Biochemist: The target is a Staphylococcus RNA polymerase sigma factor of the sigma-70 family, possibly just one domain.

Target sequence: MNYDKATLRKFILNYHSIQKNDEVSDNNDNLDDFFEINNQEETNLFDENNIEEVIFYNELENIVERVGTDKEYFIFILLTEGYSYKEIGDVFNVTAGRIGQMFNNLLEKLS

Starting nanobody: QVQLQESGGGLVQAGGSLRLSCAASGRTFRILIDGWYRQAPGKEREFVATILSAGPTYYADSVKGRFTISRDNAKNTVYLQMNSLKPEDTAVYYCAASRNVNLRLGGHVPSEYQYWGQGTQVTVSS

Numbering is sequential along each chain, not an antibody scheme. Where is the site?

Structural biologist: It is mostly helical. The target's Y73, F74, I77, L78, V91 and F92 offer a hydrophobic surface, alongside loop residue Y83 and charged residues such as E65 and E87. All structures and outcomes here come from computation, with nothing measured at the bench.

Biochemist: What does the nanobody substitution L32F do in CDR1?

Structural biologist: L32 rests against the target's Y73 and F74. Phenylalanine is expected to hurt relative to the start. No reliable pose emerges, so crowding by the ring is only a guess.

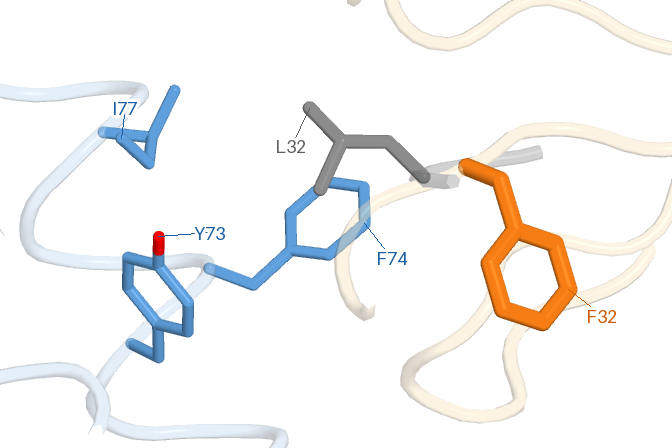
L32F near target Y73, F74 and I77, with the old side chain gray, the new one orange and target residues blue. Only one of the repeated predictions is pictured each time, with dashes for its possible hydrogen bonds; only those that persist from model to model count as bonds in the text.

Biochemist: And R104L, in CDR3?

Structural biologist: R104 only grazes the target's E87. The substitution is predicted to be tolerated, without gain, so it is not kept. Leucine reaches target F74 and L78, and binder V101 and L105 gain contacts while L103 and A54 lose some. These shifts may cancel out.

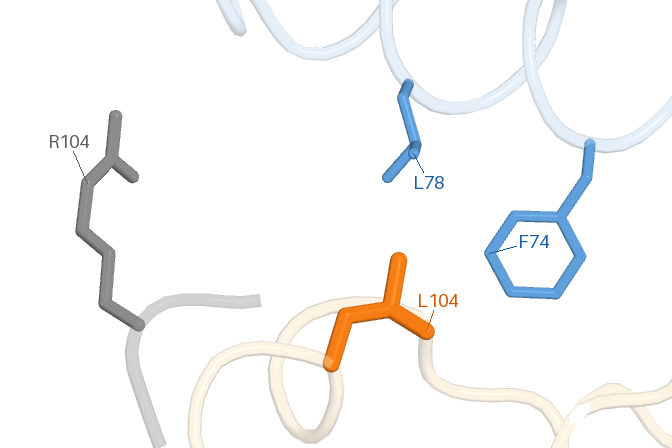
R104L with target F74 and L78, the old binder laid onto the new pose.

Biochemist: What about A54G, in CDR2?

Structural biologist: A54 sits against target K71, F74 and F92. Removing its methyl group is expected to make little difference. Glycine only skims the surface, but binder S53 settles onto F74, perhaps compensating.

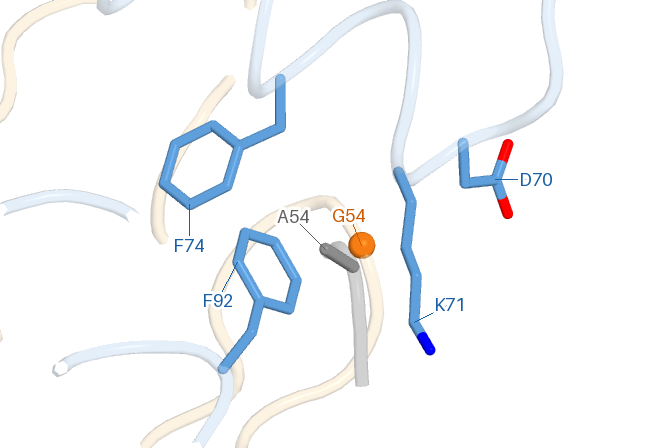
A54G beside target D70, K71, F74 and F92.

Biochemist: How does L103Y fare in CDR3?

Structural biologist: L103 contacts target L78, Y83, E87 and V91, with a backbone hydrogen bond to Y83. Tyrosine is predicted to be damaging. The binder cannot be placed with confidence; possibly the long, polar-tipped ring does not fit.

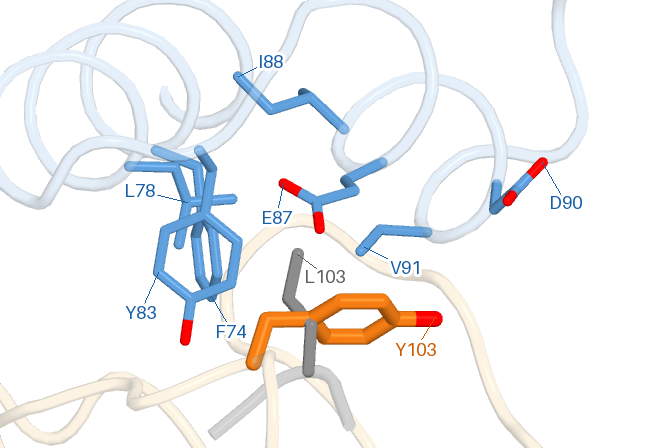
L103Y among target residues including L78, Y83, E87 and V91.

Biochemist: What happens with Y58V, in CDR2?

Structural biologist: Y58 brushes target V91. Valine is predicted to be neutral. It makes no lasting contact, suggesting that the ring contributes little.

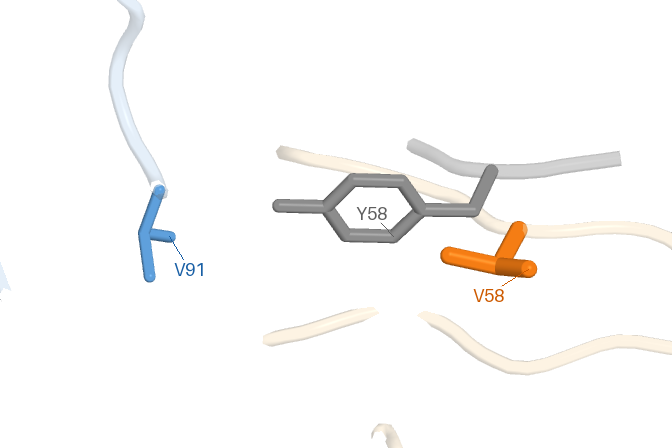
Y58V near target V91.

Biochemist: And Y58L?

Structural biologist: It replaces the same light touch on V91, and is expected neither to help nor to hurt. Leucine has no stable target contact either, although binder N102 gains a hydrogen bond to target Y83. The start remains the best design so far.

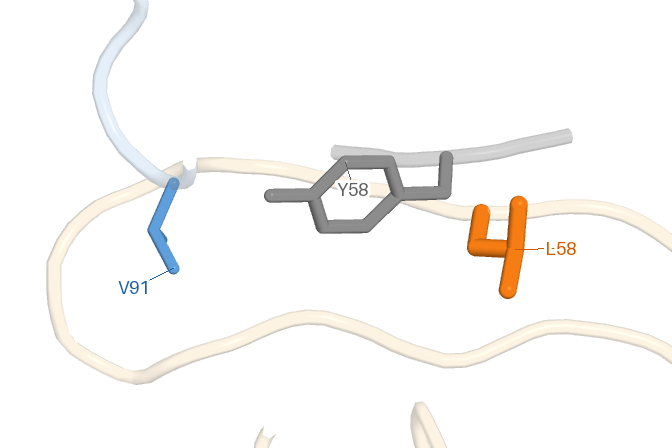
Y58L near target V91.

Biochemist: What about L103I?

Structural biologist: The leucine lies among target L78, Y83, E87 and V91. Its isomer is predicted to be advantageous, giving the best design so far. Isoleucine keeps those partners and adds target F74, though the backbone hydrogen bond goes. Branching nearer the backbone may suit this hydrophobic patch better.

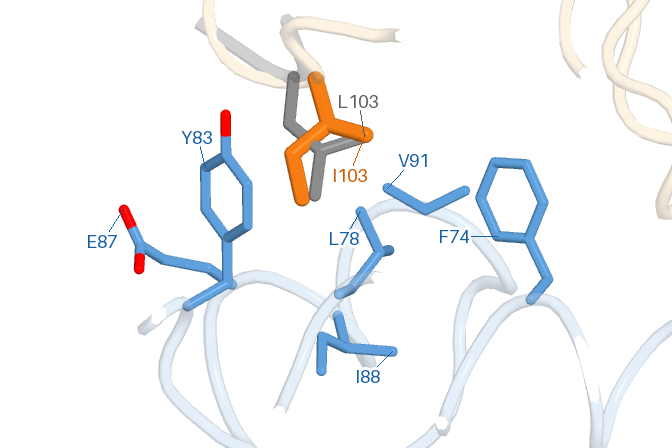
L103I with target F74, L78, Y83, E87, I88 and V91.

Biochemist: With I103 in place, what does L32F do?

Structural biologist: Again it replaces a leucine touching target Y73 and F74. Here it is expected to hurt badly. There is no dependable pose to inspect, but both backgrounds suggest too little room for another ring.

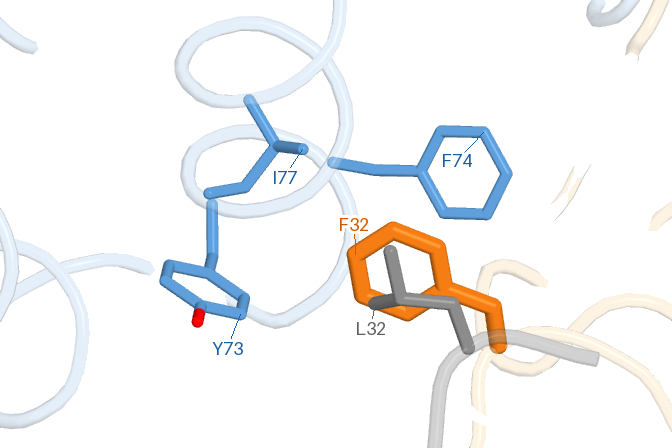
L32F beside target Y73, F74 and I77.

Biochemist: And H108A, further along CDR3?

Structural biologist: H108 has no persistent contact with the target. Alanine is predicted to be damaging. It has none either, so the contacts do not explain this result.

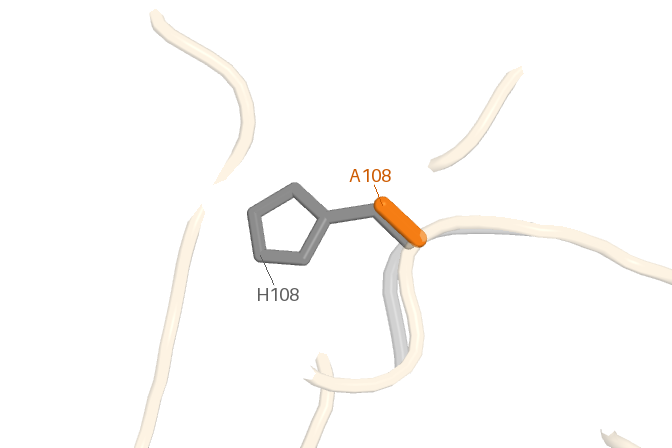
H108A, with no target residue close enough to draw.

Biochemist: What does S53R do in CDR2?

Structural biologist: S53 lightly touches target D70 and F74. Arginine is predicted to be tolerated but no better, so serine stays. It forms salt bridges with target E65 and D70 and leans on Y73. The cost of desolvating and ordering a flexible, charged side chain may offset those gains.

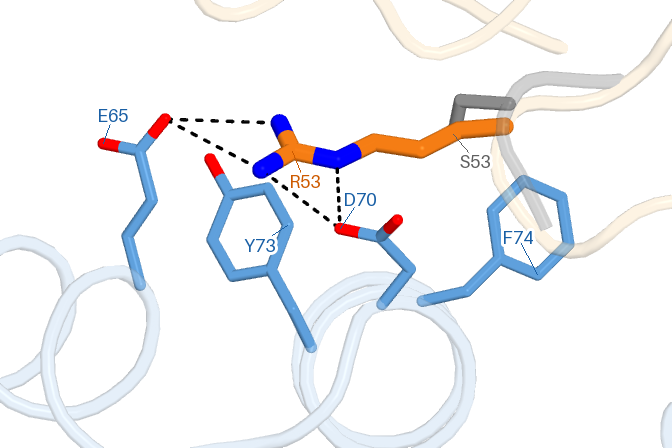
S53R with target E65, D70, Y73 and F74.

Biochemist: How about R104Q?

Structural biologist: In the best design so far, R104 lies against target Y83 and forms a salt bridge with E87. Glutamine is expected to hurt. It retains only a hydrogen bond to E87, so arginine's charge and reach probably matter here. The tolerated R104L replaced a less engaged arginine and found other contacts.

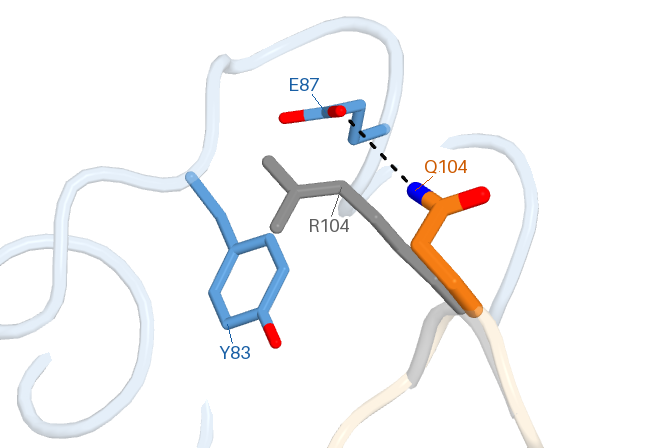
R104Q beside target Y83 and E87.

Biochemist: And F29S, in CDR1?

Structural biologist: F29 makes no sustained target contact. Serine is expected to help, and joins I103 in the best design so far. It merely grazes target E65, which hardly explains the gain; an effect on the loop's shape is possible.

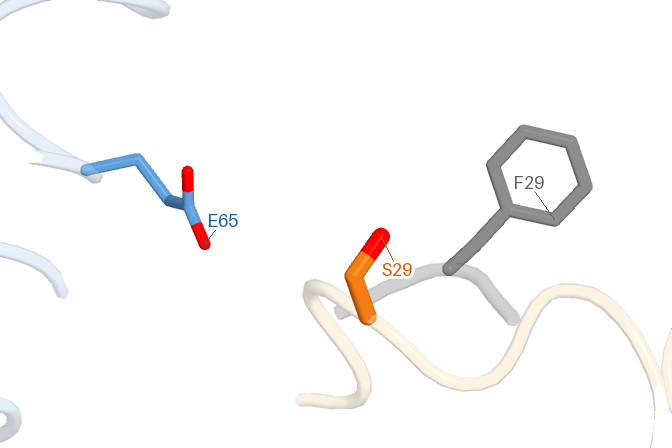
F29S near target E65, the old binder laid onto the new pose.

Biochemist: What does the reversal I103L do in this background?

Structural biologist: I103 now touches target L78, Y83, E87 and V91. Going back is predicted to be damaging. Leucine regains the backbone hydrogen bond to Y83 but loses E87, again suggesting that side-chain shape outweighs that bond.

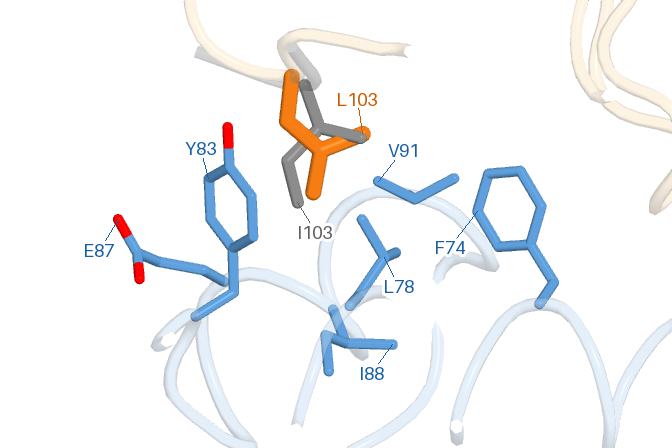
I103L with target F74, L78, Y83, E87, I88 and V91.

Biochemist: What about L52W, in CDR2?

Structural biologist: L52 presses on target F74. Tryptophan is expected to hurt. It keeps F74 and reaches target V91, whose backbone gains a hydrogen bond from binder Y58. However, binder L32 loses target F74 and I77, and binder V101 also loses F74. The bulky ring seems to disturb its neighbours' packing.

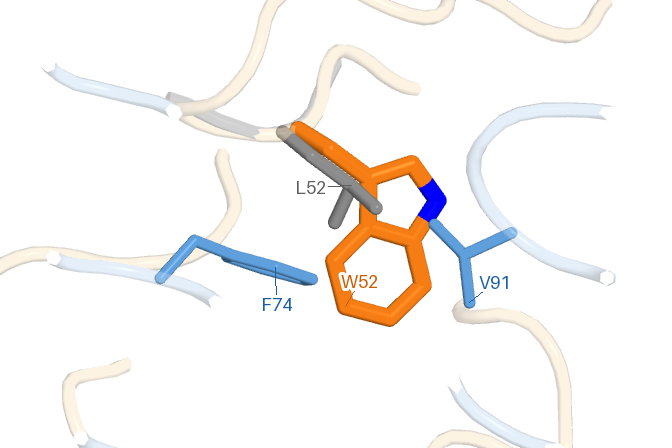
L52W beside target F74 and V91.

Biochemist: And S53G?

Structural biologist: S53 still just brushes target D70 and F74. This design is predicted to be damaged by the substitution. Glycine keeps the same faint contacts, so they offer no explanation. Since arginine is tolerated, added backbone flexibility may be the cause.

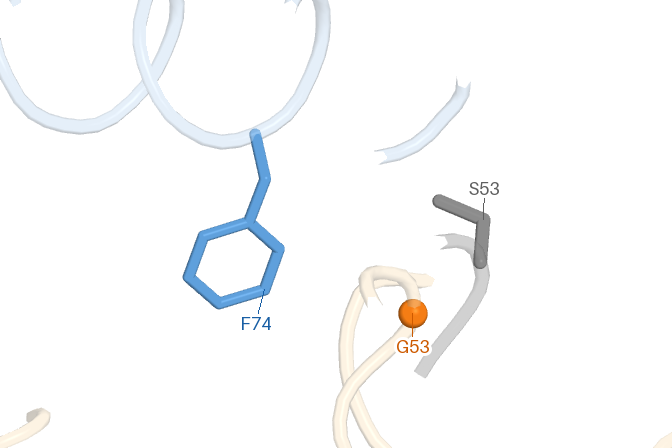
S53G near target F74.

Biochemist: How does A54P fare?

Structural biologist: A54 nestles against target K71, F74 and F92. Proline is predicted to be advantageous, and joins S29 and I103 in the best design so far. Its partners are unchanged, so the ring may fill the space better or steady CDR2, although glycine's earlier neutrality suggests that stiffness is not the whole story.

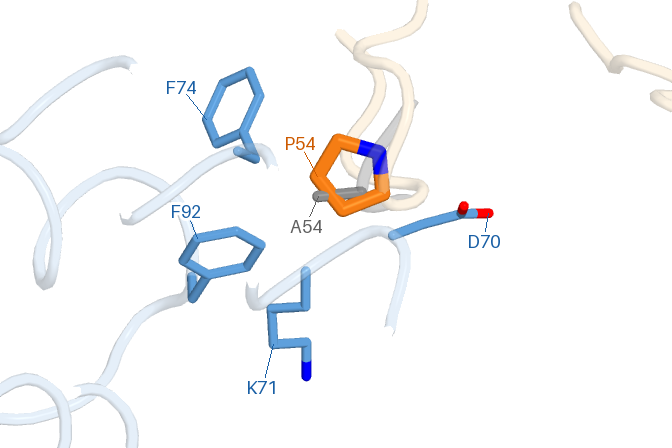
A54P with target D70, K71, F74 and F92.

Biochemist: What does L52V do?

Structural biologist: L52 still rests on target F74. Valine is expected to hurt severely, so leucine stays. No trustworthy pose results, but valine may be too short to reach F74, where tryptophan appears too large.

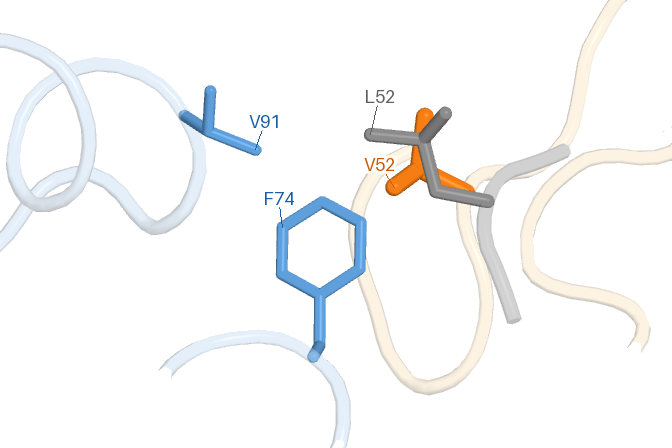
L52V near target F74 and V91.

Biochemist: Which design is best overall?

Structural biologist: The one carrying F29S/A54P/L103I. Together these substitutions are predicted to be strongly advantageous over the start, with moderate confidence in the modelled interface.

Its sequence is: QVQLQESGGGLVQAGGSLRLSCAASGRTSRILIDGWYRQAPGKEREFVATILSPGPTYYADSVKGRFTISRDNAKNTVYLQMNSLKPEDTAVYYCAASRNVNIRLGGHVPSEYQYWGQGTQVTVSS

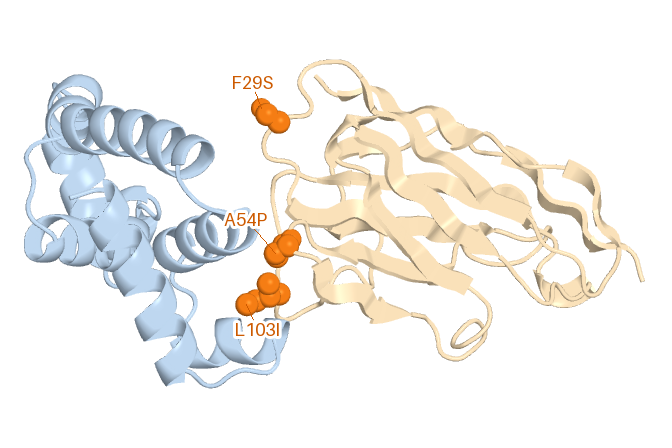
The final complex, with the target pale blue, the binder pale orange and the F29S/A54P/L103I side chains as orange spheres.

Biochemist: So what does this target want from a binder?

Structural biologist: The predictions favor closely fitted, nonaromatic hydrophobic side chains. Binder L32, L52, P54 and V101 surround target F74, and binder P56 covers target V91 and F92. At binder position 103, isoleucine is preferred against target L78, Y83, E87, I88 and V91.

Polar contacts complete the interface. Binder R30 pairs with target E61 and E65, binder R104 pairs with target E87, and binder N102 hydrogen-bonds to target Y83. The predictions also favor serine at binder position 29 and histidine at 108, for reasons the contacts leave unclear.

On the binder, they argue against the aromatics tried at 32, 52 and 103, valine at 52, glycine at 53 and glutamine at 104. Extra contacts alone are not expected to help, especially when they displace the packing around target F74.